# Recognizing an SMI1/KNR4 protein with a minibinder

A phenylalanine on a helix marks this site on the target, an SMI1/KNR4 family protein from Bacillus. Acidic residues lie near its ring, and a strand at the target's N-terminal end offers both backbone hydrogen bonds and aliphatic side chains.

Target sequence: MRRNIKLEVPVFNIHPLRITEGWIVRYNNFREIDPKKLETEDDRWFMFTESLLQLYHEKSSITLDLGWYPDISSDGNYLVLIVKNTDWDNPIDEFNSDDYTKVIDFIEFHLKEITSNWWK

Starting minibinder, 70 residues: QYLSRAVLKSIAKRLQKEGVSLENAVRIALFINLNHAAGLEGQDFDVEVKGEILSRDEYLRRMQERIKNQ

Predicted complex (target, then binder):
């Protein structure tokens, strides 16, 4: 018996972050997908990994890291870590939320603050 | 019968560690899931992608090209 099975991977656009001066994009897999709009069995959960975004501000040696934990799970949430000098054990700030908009606001606030104030 | 999401997650993570992009790793994991289900039912299938019907071999060949060109 022969069947035609639809295999469709939805198009996933990268969220257009307001990345301020001095930040290098190491990787960006942060998609325009709101986790609050997904059902538990949605295939889009595959895009929610522990390595969504990593930005590096060279002048201050600060890394901004975003991931979803536990990965590929509707029970997870975003974790943003801001780390200086690769000291992952002592982040200078962190934020947990499943709210797509709050995470964007937290990230963009810190990008701006570090760009404007790193030299002080 | 489909594979568990935990198995599919493991496949996608292994592919990414080998340098496959996230999008291609997901495409491969979903295709592996279909092959598994079809094999258990003893059935062959074609794949429909954006209205185009492809044999399994043609789909795999296109996937190999995507990985090569990523």
């Amino acid at each position: 018996m022969r069947r035609n099975i639809k295999l469709e991977v939805p198009v996933f656009n990268i969220h257009p972050l307001r990345i301020t001066e001095g930040w290098i994009v190491r990787y960006n897999n942060f998609r325009e997908i709101d986790p609050k709009k997904l059902e538990t069995e949605d295939d889009r959960w595959f895009m929610f990994t522990e390595s969504l975004l990593q930005l590096y501000h060279e002048k201050s040696s600060i890394t901004l890291d975003l991931g979803w934990y536990p990965d590929i799970s509707s029970d997870g949430n975003y974790l943003v870590l801001i780390v200086k000098n690769t000291d992952w054990d002592n982040p200078i700030d962190e934020f947990n939320s499943d709210d797509y908009t709050k995470v964007i606001d937290f990230i963009e606030f810190h990008l701006k603050e570090i760009t404007s104030n790193w030299w002080k | 019968q489909y594979l568990s999401r935990a198995v599919l997650k493991s496949i996608a993570k292994r592919l990414q560690k080998e340098g496959v992009s996230l999008e291609n790793a997901v495409r491969i994991a979903l295709f592996i899931n279909l092959n598994h289900a079809a094999g258990l039912e003893g059935q062959d299938f074609d794949v429909e992608v954006k209205g185009e019907i492809l044999s399994r071999d043609e789909y795999l060949r296109r996937m190999q090209e995507r990985i090569k060109n990523q």

The binder's first two helices meet target Phe46, while its first strand pairs with the target backbone from Arg3 to Leu7. All structures and binding effects described here are predicted by computation, and none is measured in a laboratory. Each round makes one mutation in the parent sequence, the best binder so far, and is judged against it.

## Helix 2 and the loop that follows

Round 1 tests L30K, and computed binding goes down. Binder Leu30, on helix 2, only grazes target Leu7, Asp43 and Phe46, yet with lysine there the model cannot place the binder reliably. The spot may suit a nonpolar side chain despite the nearby acid. Leucine stays.

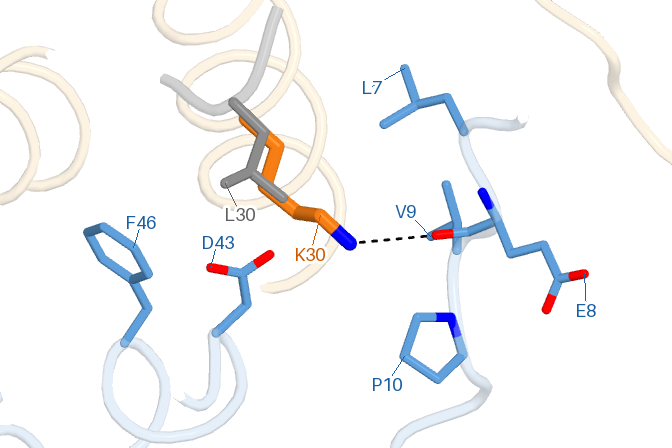
L30K beside target Leu7, Asp43 and Phe46, with the old side chain in gray, the new one in orange and target residues in blue. Only one of the repeated predictions is pictured each time, with dashes for its possible hydrogen bonds; the text counts only contacts that most of the models share.

With D44F, in round 2, the design is less likely to bind, by the model. Asp44 in the binder's loop forms a salt bridge with target Arg2, which phenylalanine cannot do. That loss is a plausible cause, though the variant has no dependable structure to confirm it, and aspartate is retained.

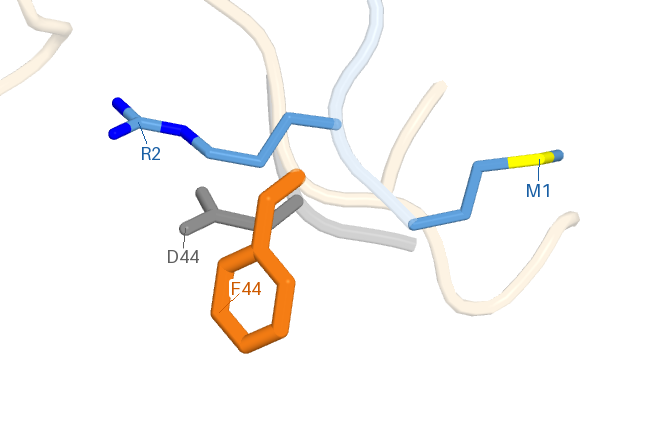
D44F with target Met1 and Arg2.

Round 3 brings N35V, which raises computed binding. Asn35 on the binder's helix 2 has no lasting contact with the target, and valine just brushes target Ile5. The surroundings shift more: binder Phe31 and Val47 settle against target Ile5 and binder Leu40 meets target Arg3, while binder Leu34 leaves target Ile5 and binder Ile53 leaves target Asn4. The benefit probably comes through this repacking. N35V enters the parent sequence.

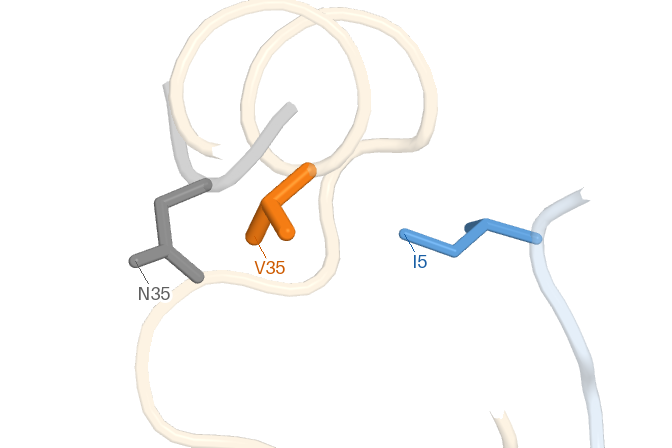
N35V next to target Ile5.

## The paired strands

V47A, in round 4, lowers computed binding and is dropped. Val47 on the binder's first strand rests against target Ile5 and Leu7, whereas alanine reaches only Leu7. Binder Phe31 also moves from target Ile5 to Leu7, so the smaller side chain seems to leave Ile5 poorly covered.

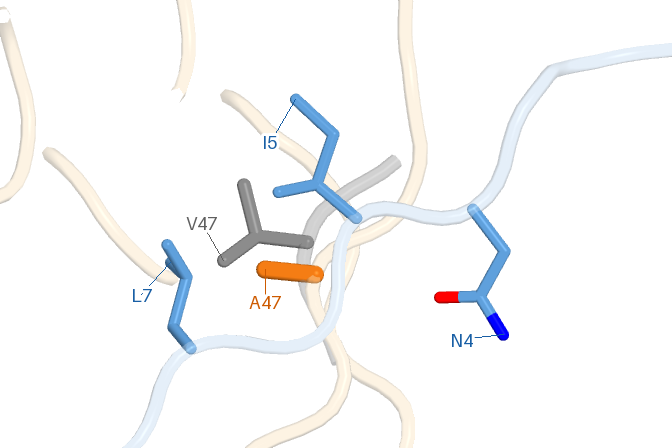
V47A facing target Asn4, Ile5 and Leu7.

In round 5, D46E leaves computed binding about level. On the same binder strand, glutamate keeps the backbone hydrogen bonds to target Arg3 and Ile5 but loses aspartate's salt bridge with target Arg2 and its contact with Asn4. Backbone pairing appears to matter more here than the side chain. The parent sequence keeps Asp46.

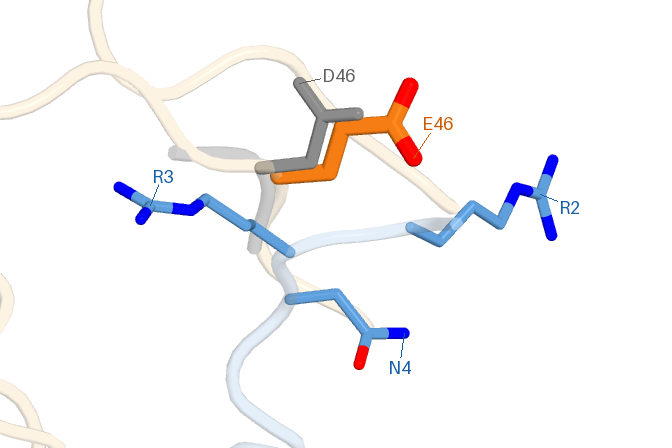
D46E alongside target Arg2, Arg3 and Asn4.

## The helical face and its margins

Round 6 tries L30E, and the model finds the design far less likely to bind. Binder Leu30 now lies against target Asp43, and the glutamate variant yields no trustworthy arrangement. Like charges could repel here, but lysine's result suggests that losing the nonpolar side chain is itself costly. The mutation is discarded.

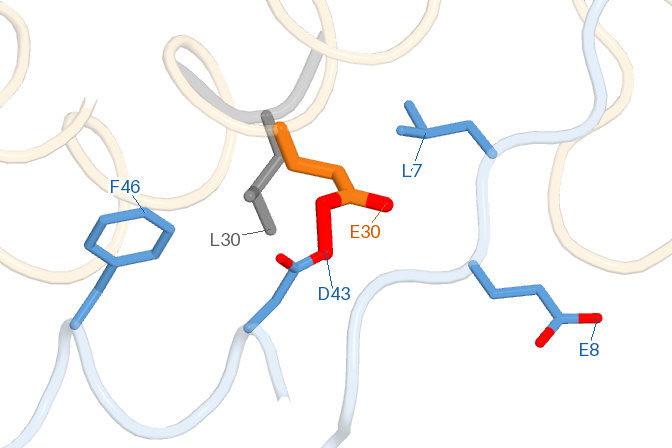
L30E among target Leu7, Glu8, Asp43 and Phe46.

After A12I, in round 7, computed binding goes up sharply. Ala12 on the binder's helix 1 makes no consistent contact, while isoleucine reaches the ring of target Phe46. Binder Arg5 also gains contact with that ring and a hydrogen bond to the backbone of target Asp42, and binder Val26 meets target Phe12. The larger hydrophobic side chain likely fills a gap and steadies the helix. A12I is carried forward.

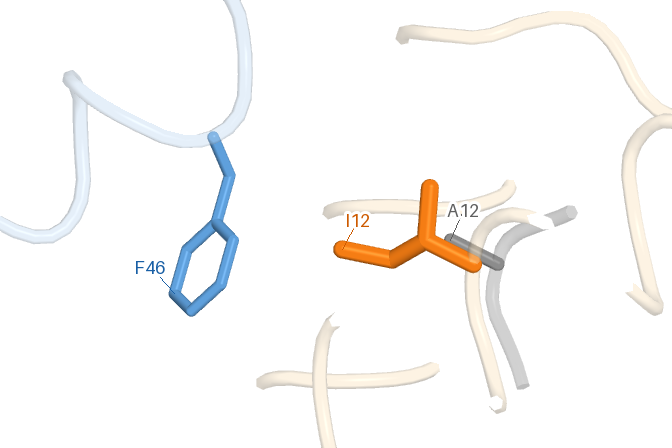
A12I with target Phe46.

Round 8, E23I, makes no real difference to computed binding. Glu23 on the binder's helix 2 touches target Phe12 and forms a salt bridge with target Arg31. Isoleucine keeps the first contact and exchanges the second for packing against target Met47, while contacts elsewhere lapse, including binder Val26 with target Phe12. Gains and losses may cancel, and Glu23 remains.

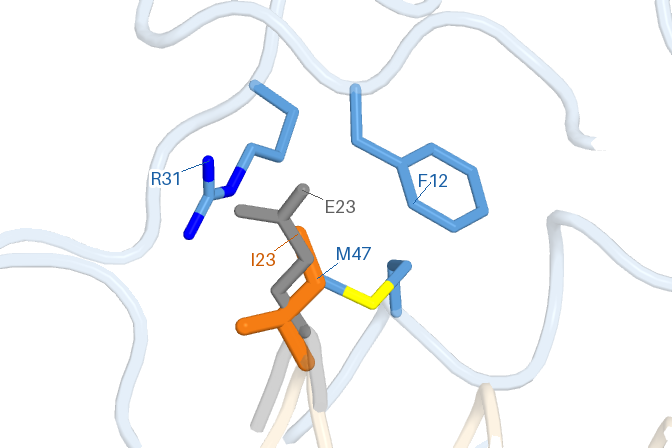
E23I near target Phe12, Arg31 and Met47.

The Q43K variant of round 9 is, by the model, about as likely to bind as the parent sequence, which stands. Gln43 in the binder's loop hydrogen-bonds to target Arg3, and lysine finds no regular partner. The bond seems dispensable, perhaps because water can replace it.

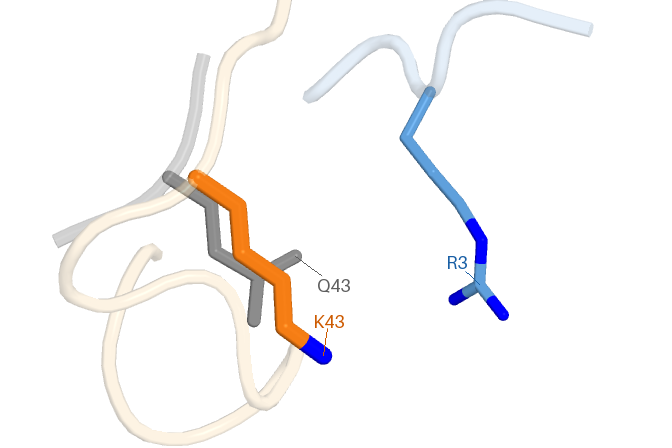
Q43K beside target Arg3.

With L30N, in round 10, computed binding falls steeply. Binder Leu30 sits against target Asp43 and Phe46, whereas asparagine only skims target Leu7, Glu8 and Asp43. Binder Leu22, Arg27 and Val49 lose contacts as well. A polar amide probably cannot replace leucine's hydrocarbon surface, and the mutation is set aside.

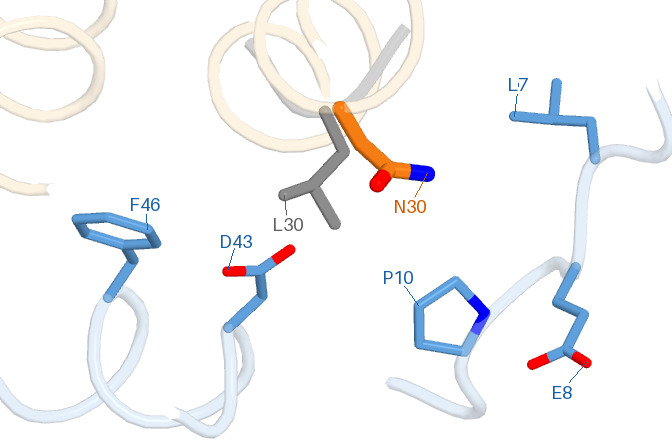
L30N amid target Leu7, Glu8, Asp43 and Phe46.

Round 11 introduces R27E, making the design more likely to bind, by the model. Arg27 on the binder's helix 2 hydrogen-bonds to the backbone of target Pro10, while glutamate lies against target Leu7 and Val9. Binder Phe31 and Val49 also gain contact with target Leu7, although binder Val49 and Lys50 leave target Val9 and binder Val26 leaves target Phe12. No new salt bridge appears, so closer packing around Leu7 may explain the gain. R27E joins the parent sequence.

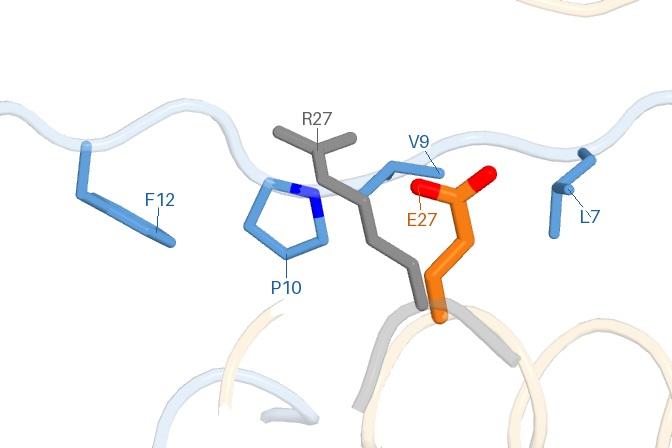
R27E with target Leu7, Val9, Pro10 and Phe12.

L30M follows in round 12, and computed binding declines. Methionine touches target Pro10 in place of leucine's contact with target Asp43. Taken with the charged and polar replacements, this suggests that binder position 30 needs leucine's branched shape as well as its hydrophobicity. Leu30 is kept.

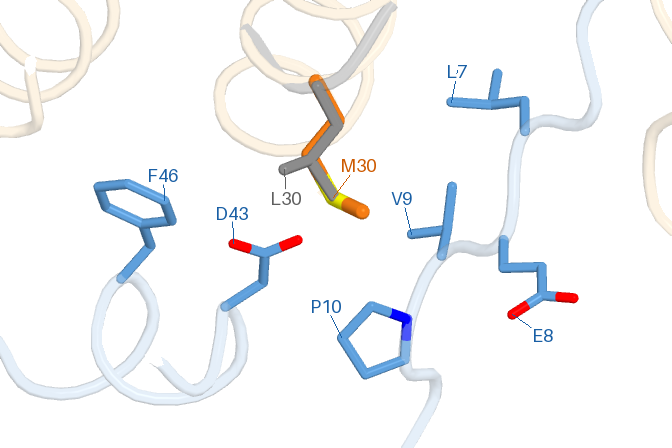
L30M near target Pro10, Asp43 and Phe46.

In round 13, R5D sends computed binding down. Arg5 on the binder's helix 1 forms salt bridges with target Glu41 and Asp43, hydrogen-bonds to the target backbone at Glu41 and Asp42, and leans on target Phe46. Aspartate retains only a glancing touch of the ring. It is presumably too short, and its charge ill suited to this acidic patch, so arginine stays.

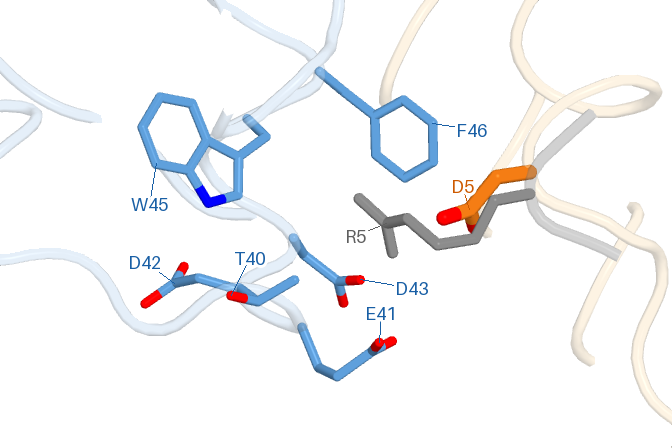
R5D facing target Glu41, Asp42, Asp43 and Phe46.

## The strand contact and the rim

Round 14 tests V47N, with a large drop in computed binding. Binder Val47 covers target Ile5, and with asparagine the model finds no convincing placement. Together with the alanine result, this points to a need for nonpolar bulk, perhaps also for valine's preference for strands. Valine is retained.

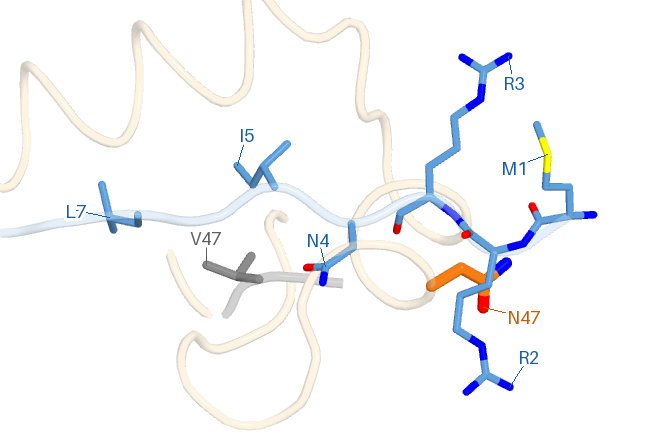
V47N laid onto the pose of the parent sequence, with target Asn4, Ile5 and Leu7.

Under E23Q, in round 15, computed binding holds roughly steady. Glutamine gives up the salt bridge to target Arg31 and touches target Phe12. As with isoleucine, the bridge appears replaceable, and the parent sequence is unchanged.

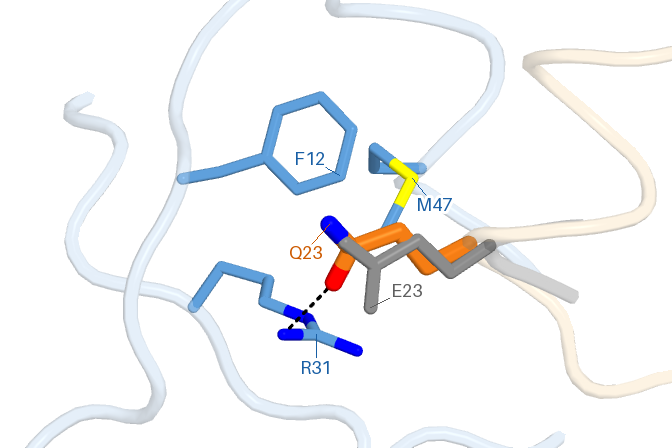
E23Q beside target Phe12, Arg31 and Met47.

Round 16 makes L40I, and the modelled likelihood of binding is much the same. Either isomer in the binder's loop rests against target Arg3. Binder Arg5 loses its hydrogen bond to the backbone of target Glu41 at no evident cost. Leu40 stays.

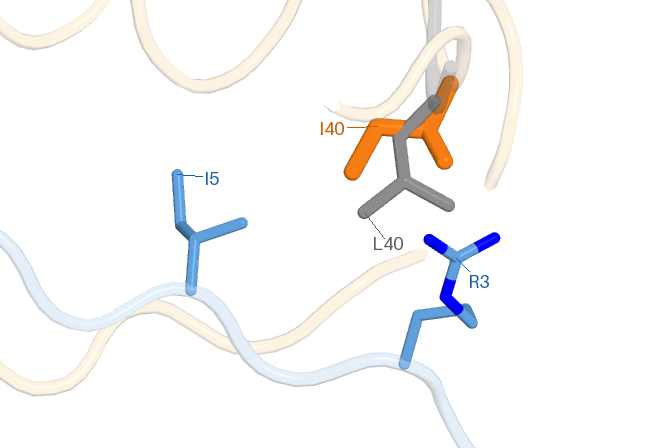
L40I with target Arg3 and Ile5.

## The interface as a whole

The best design of the series carries A12I/R27E/N35V and is far more likely to bind than the start, by the model, with a confidently predicted interface.

Final sequence: QYLSRAVLKSIIKRLQKEGVSLENAVEIALFINLVHAAGLEGQDFDVEVKGEILSRDEYLRRMQERIKNQ

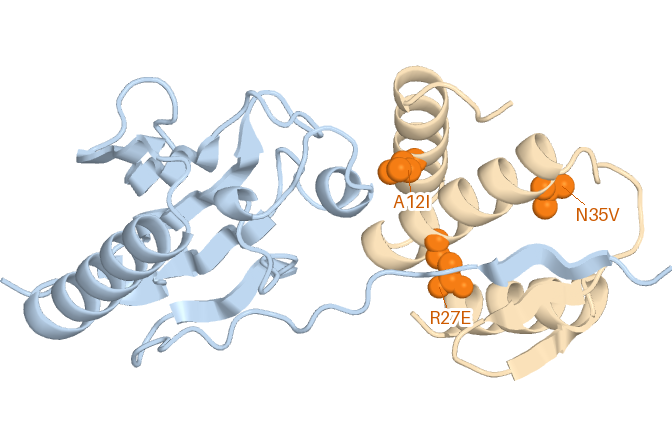
The whole final complex, with the target in pale blue, the binder in pale orange and the side chains of A12I/R27E/N35V as orange spheres.

The predictions favor a binder that surrounds target Phe46 with aliphatic side chains, here Leu8, Ile12 and Val26, with binder Leu22 against target Met47. Basic residues border this cluster: binder Arg5 engages target Glu41 and Asp43, and binder Lys9 and Lys13, neither varied here, pair with target Asp71.

Along the target's strand, the predictions favor backbone pairing through binder positions 46 and 48, and nonpolar cover for target Ile5 and Leu7 from binder Phe31, Phe45, Val47 and their neighbours. Valine is preferred to asparagine at binder position 35, and glutamate to arginine at 27. Binder positions 23, 40, 43 and 46 tolerate the replacements tried.

By the model, the binder changes to avoid are an acid at position 5, an aromatic ring in place of Asp44, a smaller or polar residue at 47, and a charged, polar or unbranched substitute for Leu30.